Student: The site on this target, a HAD-IB family hydrolase from Bacteroidota, mixes greasy side chains with acidic and basic ones. How can an antibody Fv cover the first kind while giving the charges suitable partners?

The target is: MPQQIAFFDFDGTITTKDTLLELAKFHKGKAGYLKGMLLLLPSLMGLKLGLTGSREAKEKFLHYFFGGMHKQSFEDLCLKFTHKKLESLLRKEAMDKLNWHRQQDHEIVVVSASAKNWVAPFCQLHEWKYITTALEIKNDCISGNLSGENCNGAQKAIRIKEVFDIGLYEKIFAYGDSRGDKEMLALATDAFYRKF

The starting Fv, numbered sequentially along each chain, is: VH: QVQLQQPGAELVKPGASVKLSCKASGYTFTNYFMNWVKQRPGQGLEWIGNILGSPIWTNYNEKFKRKATLTVDTSSSTAYMQLSSLTSDDSAVYYCVRFARGPTEFDYWGQGTLVTVSA VL: DIVMTQAAPSVSVTPGESVSISCRSSKSVVKILGYDFLYWFLQRPGQSPQLLIYRASNRASGVPDRFSGSGSGTAFTLRISRVEAEDVGVYYCLQRGYTSNTFGAGTKLELK

Structure prediction before any mutation:
């Protein structure tokens, strides 16, 4: 049988919103989230103006909202978030397409800059493969830093090629919604930008 | 036609280990998790865990984390479960399963391997 | 972890009549796009389990329409109308969760 594979971005493609931001809201509540965003405003403006890197801004966000949490407490938070909030964030059309790929016996891989901690449980429920960002654990606590590279932009394509021999696939589908998906979309025989 | 082939029985001694096999055919083995389910005689079903063949990802029911070890051999499309430190509580039928995920899919169950732990 | 409870260990029914089998969970089961991840299986004597109902209310392919599932959240029911001899066996509910899957203890269906 000819092999076919589909790569899906998570945030903005499968979901209607950025799940890291939604996790922070879930954790701190609306008021705590707004306070954090105000304190992080210089970092966010630097990123938007191109003055700071996306990794630096993301690590400052992670440090503020989650830094110092014990790893088990963070995992429990992520599972509660996926259980209580994630359904309301899903795009029906994206889920329909994922189900279509499953019905076609295609390999399905979610490729996300979001962290394993809240992406993996969702993928494992649906028995989809995933490639995600990893968070650093220091003294059994979330440090706020990434472990390795942020799985975004060129890193998505690099990570895909490390795990899959894409030359073996007759068809390669890719679904993304932002500039961070450009290199992943470029790998595809059938690329879909903001399809949902 | 999806098939999951398991040996019928294993007789083992307390304290030993046993490695159960499940040979899959009729589908792309590495695209699907293989699940393992325990059923003691006259009792209900318990989910043990699952494994994906490429990349290798495993999930375990916490109850079985220190009892079971899941592995695969992707070249032969075979999943394995090793049970360690066997006791009489481990005497059961063990199924491998590919669960259905939607209306047009079937779940596929092996015939089960009866593990008997006795002196 | 989530606990699945089937309160009745067995039920007896006269052939041709209807029966309901209940399943309760200690927490709400996973819901995705309005569908609860709750499944019903039948294990006939000497056989492997067979999927009857997926996602609480959807019959699996090839399952007669006299089987139906209902419920949401923490309480679920499998209804079998016009019970036949081939329906004899043990019925299990299964929840599929983010970290583990959990079966109920089973409800044995017997004919009077």
């Amino acid at each position: 049988m000819p092999q076919q594979i589909a790569f899906f971005d998570f945030d903005g493609t499968i979901t209607t919103k950025d799940t890291l931001l939604e996790l922070a809201k879930f954790h701190k509540g609306k008021a705590g989230y707004l306070k954090g965003m105000l304190l992080l405003l210089p970092s966010l403006m630097g990123l938007k103006l191109g003055l700071t890197g996306s990794r630096e801004a993301k690590e400052k966000f992670l440090h503020y909202f989650f830094g110092g949490m014990h790893k088990q407490s963070f995992e429990d938070l992520c599972l509660k978030f996926t259980h209580k909030k994630l359904e309301s964030l899903l795009r029906k059309e994206a889920m329909d397409k994922l189900n279509w790929h499953r019905q076609q016996d295609h390999e399905i891989v979610v490729v996300s800059a979001s962290a394993k901690n809240w992406v993996a449980p969702f993928c494992q429920l649906h028995e989809w493969k995933y490639i995600t960002t990893a968070l650093e654990i220091k003294n059994d606590c979330i440090s706020g830093n990434l472990s390795g590279e942020n799985c975004n932009g060129a890193q998505k394509a690099i990570r895909i090629k490390e795990v899959f021999d894409i030359g073996l696939y007759e068809k390669i589908f890719a679904y993304g919604d932002s500039r961070g998906d450009k290199e992943m979309l470029a790998l595809a025989t059938d690329a879909f930008y903001r399809k949902f | 036609q999806v098939q999951l082939q398991q040996p019928g029985a294993e007789l083992v001694k307390p304290g030993a280990s046993v490695k159960l096999s499940c040979k899959a055919s009729g589908y792309t083995f590495t695209n699907y998790f293989m699940n393992w389910v325990k059923q003691r005689p006259g009792q209900g079903l318990e989910w043990i865990g699952n494994i994906l063949g490429s990349p290798i990802w495993t999930n375990y029911n916490e109850k079985f984390k220190r009892k079971a070890t899941l592995t695969v051999d992707t070249s032969s499309s075979t999943a394995y479960m090793q049970l360690s430190s066997l006791t009489s509580d481990d005497s059961a039928v063990y199924y491998c399963v590919r669960f259905a995920r939607g209306p047009t899919e079937f779940d596929y169950w092996g015939q089960g391997t009866l593990v008997t732990v006795s002196a | 972890d989530i606990v699945m409870t089937q309160a009745a260990p067995s039920v007896s029914v006269t052939p041709g009549e209807s029966v309901s089998i209940s399943c309760r969970s200690s927490k709400s089961v996973v819901k995705i796009l309005g569908y609860d991840f709750l499944y019903w299986f039948l294990q006939r004597p000497g056989q492997s389990p067979q999927l009857l109902i997926y996602r609480a209310s959807n019959r699996a392919s090839g399952v007669p329409d006299r089987f139906s599932g209902s419920g949401s959240g923490t309480a679920f029911t499998l209804r079998i109308s016009r019970v036949e001899a081939e329906d004899v066996g043990v019925y299990y509910c299964l929840q599929r969760g983010y970290t583990s899957n959990t079966f109920g203890a089973g409800t044995k269906l017997e004919l009077k």

Tutor: We can look for clues mutant by mutant. All structures and effects on binding here are a model's presumably reasonable guesses, not measurements.

Student: Take light-chain F37V. In CDR-L1, Phe37 rests against Leu125 on a target helix.

Tutor: The mutant underperforms in silico. Val37 has no steady contact, probably being too short to reach Leu125, although light-chain Ile32 picks up target His126. The parent sequence stands.

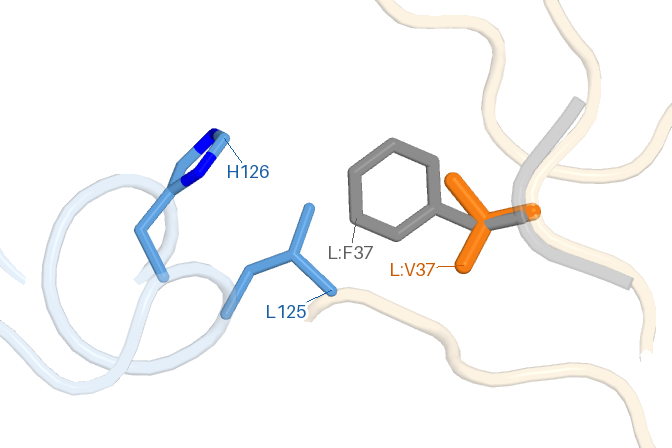
Light-chain F37V near target Leu125 and His126, with the old side chain gray, the new one orange and target residues blue. The close-ups each come from a single predicted structure, whose polar contacts are dashed; the text follows the consensus of the predictions, so the two can differ.

Student: What about heavy-chain S54D? The backbone of this CDR-H2 serine hydrogen-bonds to Lys129 on a target strand.

Tutor: It is predicted to be severely damaging, and no reliable pose emerges. An acid near a lysine sounds attractive, but the original bond uses the backbone, and aspartate may disturb the loop's shape.

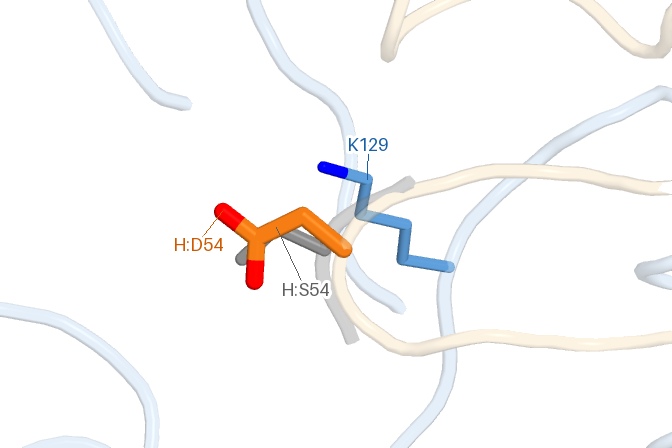
Heavy-chain S54D beside target Lys129.

Student: And heavy-chain N50S with light-chain I32L? Asn50 has no steady target contact, while Ile32 leans on target Leu125.

Tutor: The pair underperforms badly in silico, leaving the docking uncertain. Leucine branches differently and may fit less well, but neither change can be blamed alone.

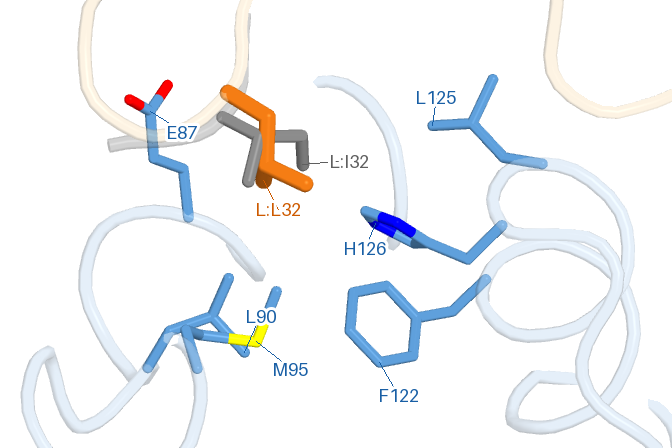
Light-chain I32L with target Glu87, Leu90, Met95, Phe122, Leu125 and His126.

Student: Consider heavy-chain E105G with light-chain L33W. Glu105 in CDR-H3 grazes target Arg102. Leu33 in CDR-L1 packs against target Leu90 and Met95, and its backbone bonds to Glu87.

Tutor: Together they are predicted to be very damaging, with no dependable pose. Tryptophan may crowd the site, or glycine may loosen CDR-H3 while removing a favorable charge.

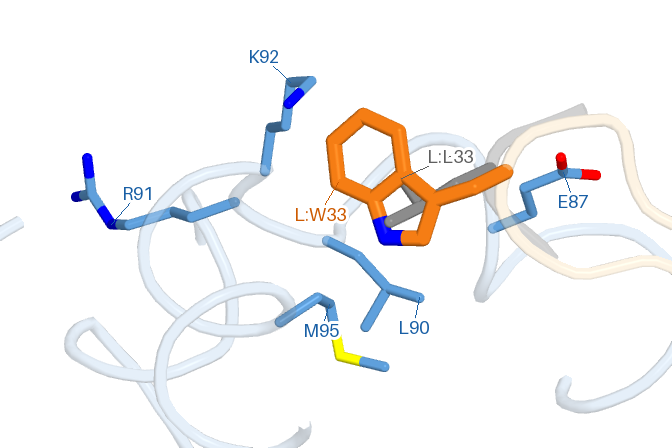
Light-chain L33W with target Glu87, Leu90, Arg91, Lys92 and Met95.

Student: Suppose that leucine, lying on Leu90 and Met95, is the only change: light-chain L33Y.

Tutor: This mutant underperforms by a wide margin in silico. Yet Tyr33 keeps the old contacts, packs on target Lys92 and hydrogen-bonds to the backbone of Arg91 and Lys92. The contacts do not explain the loss.

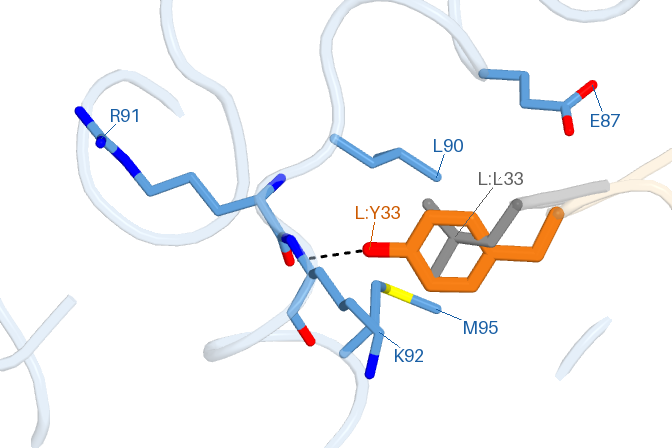
Light-chain L33Y with target Glu87, Leu90, Arg91, Lys92 and Met95.

Student: How about light-chain L33I, against the same patch?

Tutor: Even this isomer is predicted to be highly damaging, and the model cannot place it with confidence. Since tyrosine also loses, the position seems to need leucine's particular shape as well as its greasiness.

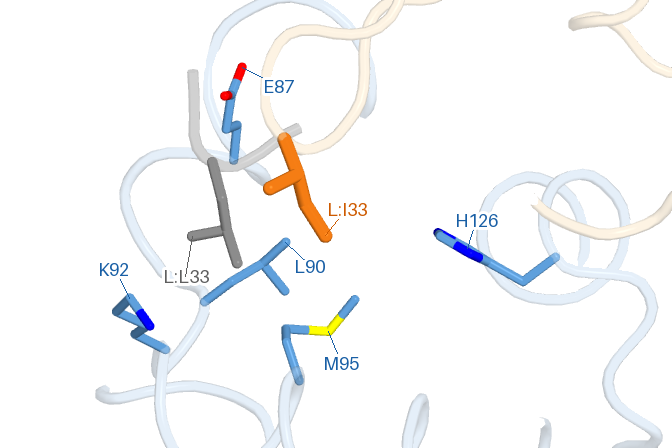
Light-chain L33I with target Glu87, Leu90, Lys92, Met95 and His126.

Student: What does heavy-chain T28G/N50S do? Thr28 in CDR-H1 brushes target Asp105, and Asn50 in CDR-H2 has no regular partner.

Tutor: It underperforms in silico. Neither new residue holds a contact. Both mutants carrying N50S lose, so Asn50 may support its loop, but that change never appears alone.

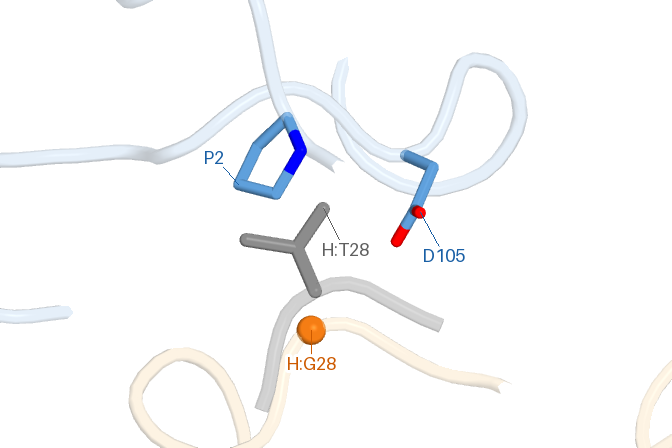
Heavy-chain T28G near target Pro2 and Asp105.

Student: Then light-chain I32F, replacing the isoleucine on target Leu125?

Tutor: The change is predicted to be strongly damaging. Phe32 spreads over target Glu87, Leu90, Phe122, Leu125 and His126, but light-chain Tyr98 loses Phe122 and heavy-chain Trp57 loses Lys129. The ring may gain its contacts by displacing other parts of the interface.

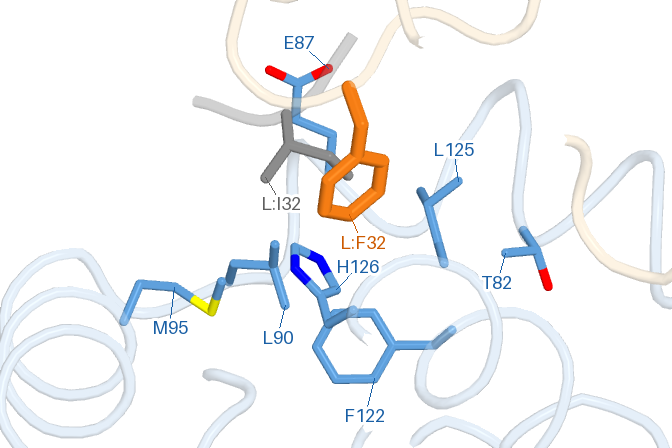
Light-chain I32F among target Thr82, Glu87, Leu90, Met95, Phe122, Leu125 and His126.

Student: In CDR-L3, Tyr98 packs against target Thr82, His83, Pro121, Phe122 and Leu125, and bonds to the Thr82 backbone. What happens with light-chain Y98P?

Tutor: It underperforms drastically in silico, without a trustworthy pose. Proline probably cannot span these helices as the aromatic ring does, and it also restricts the backbone.

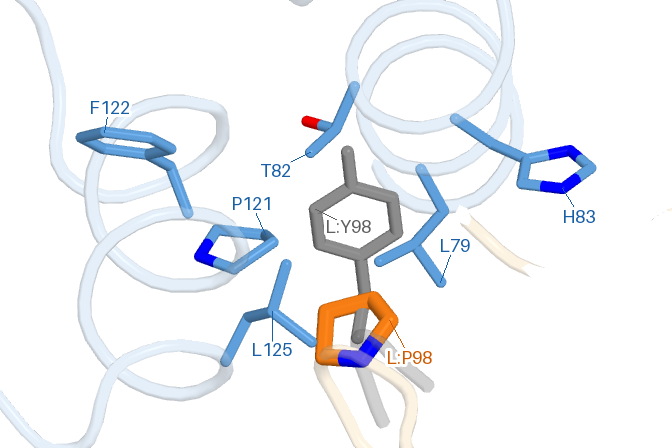
Light-chain Y98P with target Leu79, Thr82, His83, Pro121, Phe122 and Leu125.

Student: Its neighbor Gly97 only skims target Leu125. How does light-chain G97I fare?

Tutor: It is predicted to be very damaging, and its placement is unresolved. There may be no room for a branched side chain, or the loop may need glycine's backbone freedom.

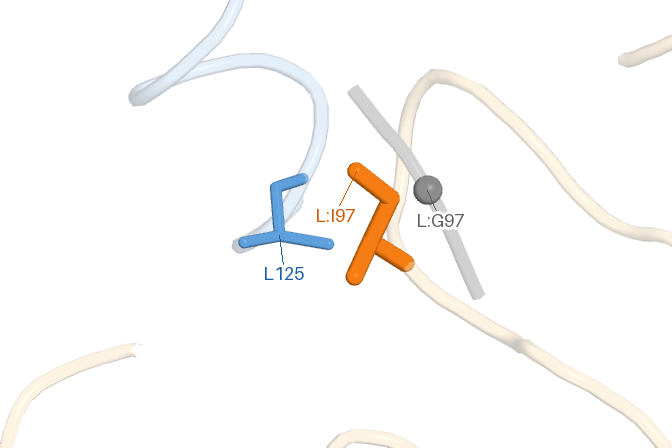
Light-chain G97I overlaid on the parent pose, beside target Leu125.

Student: And light-chain T99D, in the same loop? Thr99 makes no lasting target contact.

Tutor: This is predicted to be advantageous, and it becomes the parent sequence. Asp99 itself just brushes target Leu79. Farther off, heavy-chain Tyr32 and Phe99 gain hydrogen bonds with target Arg102, and heavy-chain Arg98 replaces Arg101 as the like charge near it. The benefit may come from a small shift of the whole Fv.

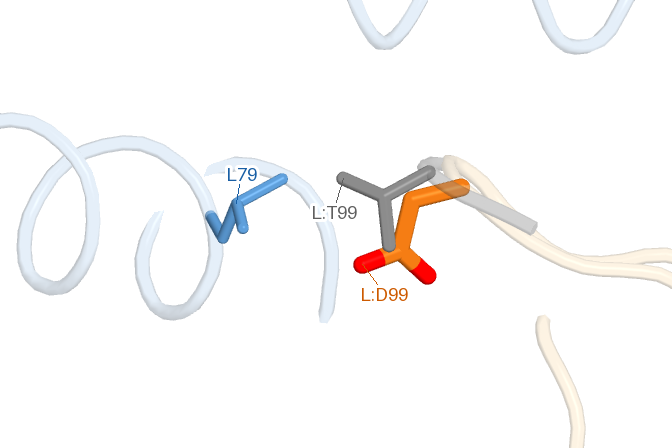
Light-chain T99D near target Leu79.

Student: What about light-chain K31Y/N101Y? Lys31 lies against target Glu87, while Asn101 in CDR-L3 has no steady contact.

Tutor: Against the new parent sequence, it underperforms heavily in silico and yields no convincing pose. Losing a positive charge beside Glu87 could matter, as could the added bulk at either position.

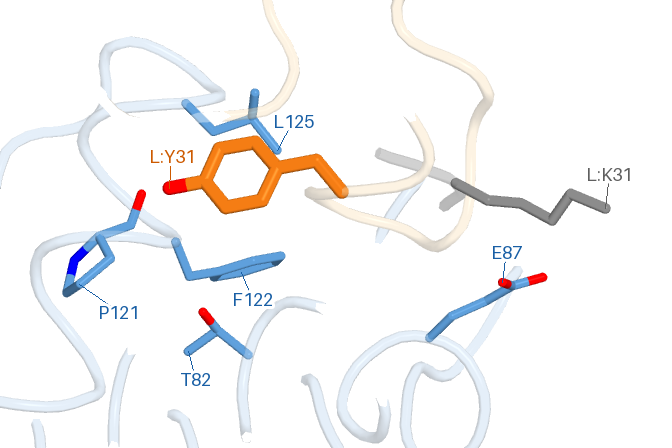
Light-chain K31Y overlaid on the parent pose, with target Thr82, Glu87, Pro121, Phe122 and Leu125.

Student: Take heavy-chain F33Y/G102P. Phe33 in CDR-H1 packs on Glu127 in a target loop, and Gly102 in CDR-H3 has no steady partner.

Tutor: The mutant outperforms the parent sequence in silico and replaces it. Tyr33 keeps the packing and adds a backbone hydrogen bond to Glu127, while Pro102 lightly touches target Asn99 and Arg102. Heavy-chain Pro103 now packs on Arg102, though heavy-chain Thr28 and Asn31 lose bonds to Asp105. Tyrosine may suit these polar surroundings and proline may stiffen CDR-H3, but their shares cannot be separated.

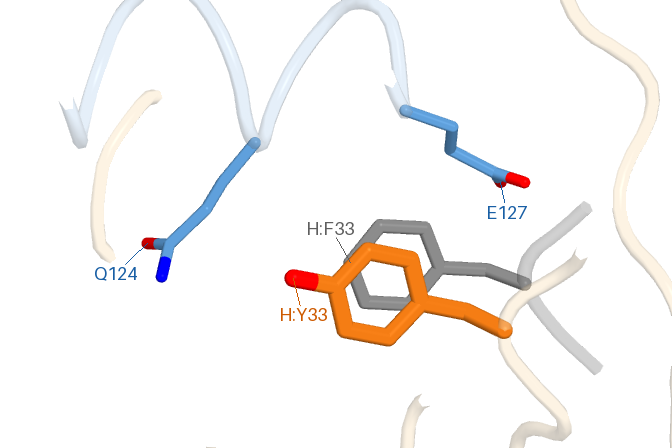
Heavy-chain F33Y with target Gln124 and Glu127.

Student: And heavy-chain L52S/T104S? Leu52 in CDR-H2 rests on target Lys129, and Thr104 in CDR-H3 makes no steady contact.

Tutor: The pair is predicted to be advantageous and joins the parent sequence. Ser52 hardly reaches Lys129, and Ser104 stays unengaged. Heavy-chain Asn31, Ser54 and Pro55 lose contacts with Lys129, but Asn31 gains bonds to target Arg102 and Asp105, and Tyr33 bonds to the target's Trp128 backbone. Perhaps the smaller side chains let CDR-H1 settle differently; neither earns the credit alone.

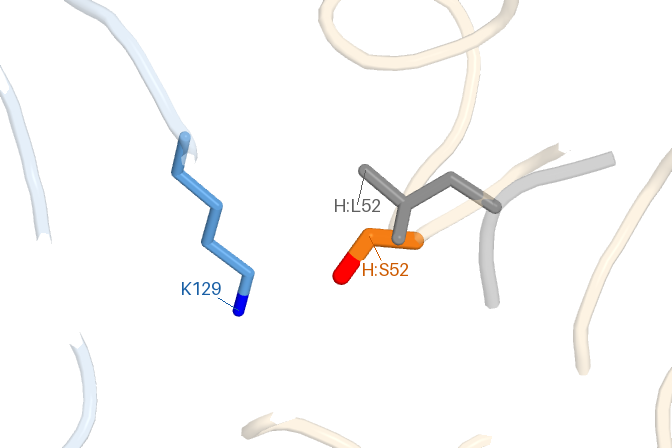
Heavy-chain L52S beside target Lys129.

Student: What of heavy-chain Y32L with light-chain L33P? Tyr32 packs on target Arg102 and Asp105, hydrogen-bonding to the latter. Leu33 now lies on Lys92 and Met95, its backbone still bonded to Glu87.

Tutor: They are predicted to be severely damaging, so the parent sequence stays. Leu32 holds no contact, and Pro33 only grazes Glu87. Leucine lacks tyrosine's hydroxyl and proline has no backbone NH to donate, so both probably cost something.

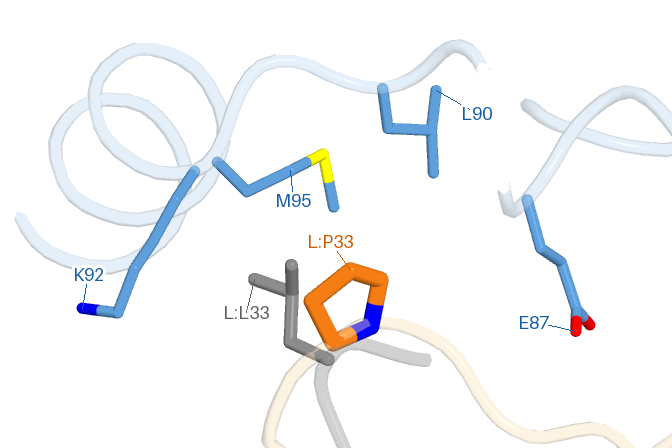
Light-chain L33P with target Glu87, Leu90, Lys92 and Met95.

Student: Which design comes out best overall?

Tutor: The one with heavy-chain F33Y/L52S/G102P/T104S and light-chain T99D. It far outperforms the starting Fv in silico, with a confidently modelled interface.

Its sequence is: VH: QVQLQQPGAELVKPGASVKLSCKASGYTFTNYYMNWVKQRPGQGLEWIGNISGSPIWTNYNEKFKRKATLTVDTSSSTAYMQLSSLTSDDSAVYYCVRFARPPSEFDYWGQGTLVTVSA VL: DIVMTQAAPSVSVTPGESVSISCRSSKSVVKILGYDFLYWFLQRPGQSPQLLIYRASNRASGVPDRFSGSGSGTAFTLRISRVEAEDVGVYYCLQRGYDSNTFGAGTKLELK

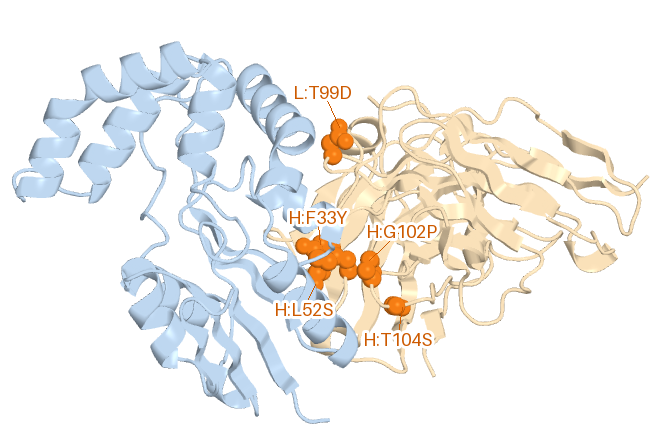
The final complex, with the target pale blue, the binder pale orange and side chains differing from the start as orange spheres.

Student: So what does this target want from a binder?

Tutor: On the helices around target Leu125, the predictions favor closely fitted light-chain residues: aromatic Phe37 and Tyr98, aliphatic Ile32, and tiny Gly97. Light-chain Leu33 covers Met95 and offers its backbone to Glu87. At the edge, light-chain position 99 does better with aspartate than threonine.

On the polar side, they favor hydrogen-bonding groups: heavy-chain Asn31 and Tyr32 at target Arg102 and Asp105, and Tyr33 at Glu127 and Trp128. Light-chain Arg96 forms a salt bridge with Glu127 and heavy-chain Trp57 covers Lys129 and Tyr130, though no mutant tests either.

They disfavor reshaping light-chain Leu33, adding bulk at light-chain 32 or 97, removing the rings at light-chain 37 or 98, and placing aspartate at heavy-chain 54. Extra contacts alone do not ensure better predicted binding.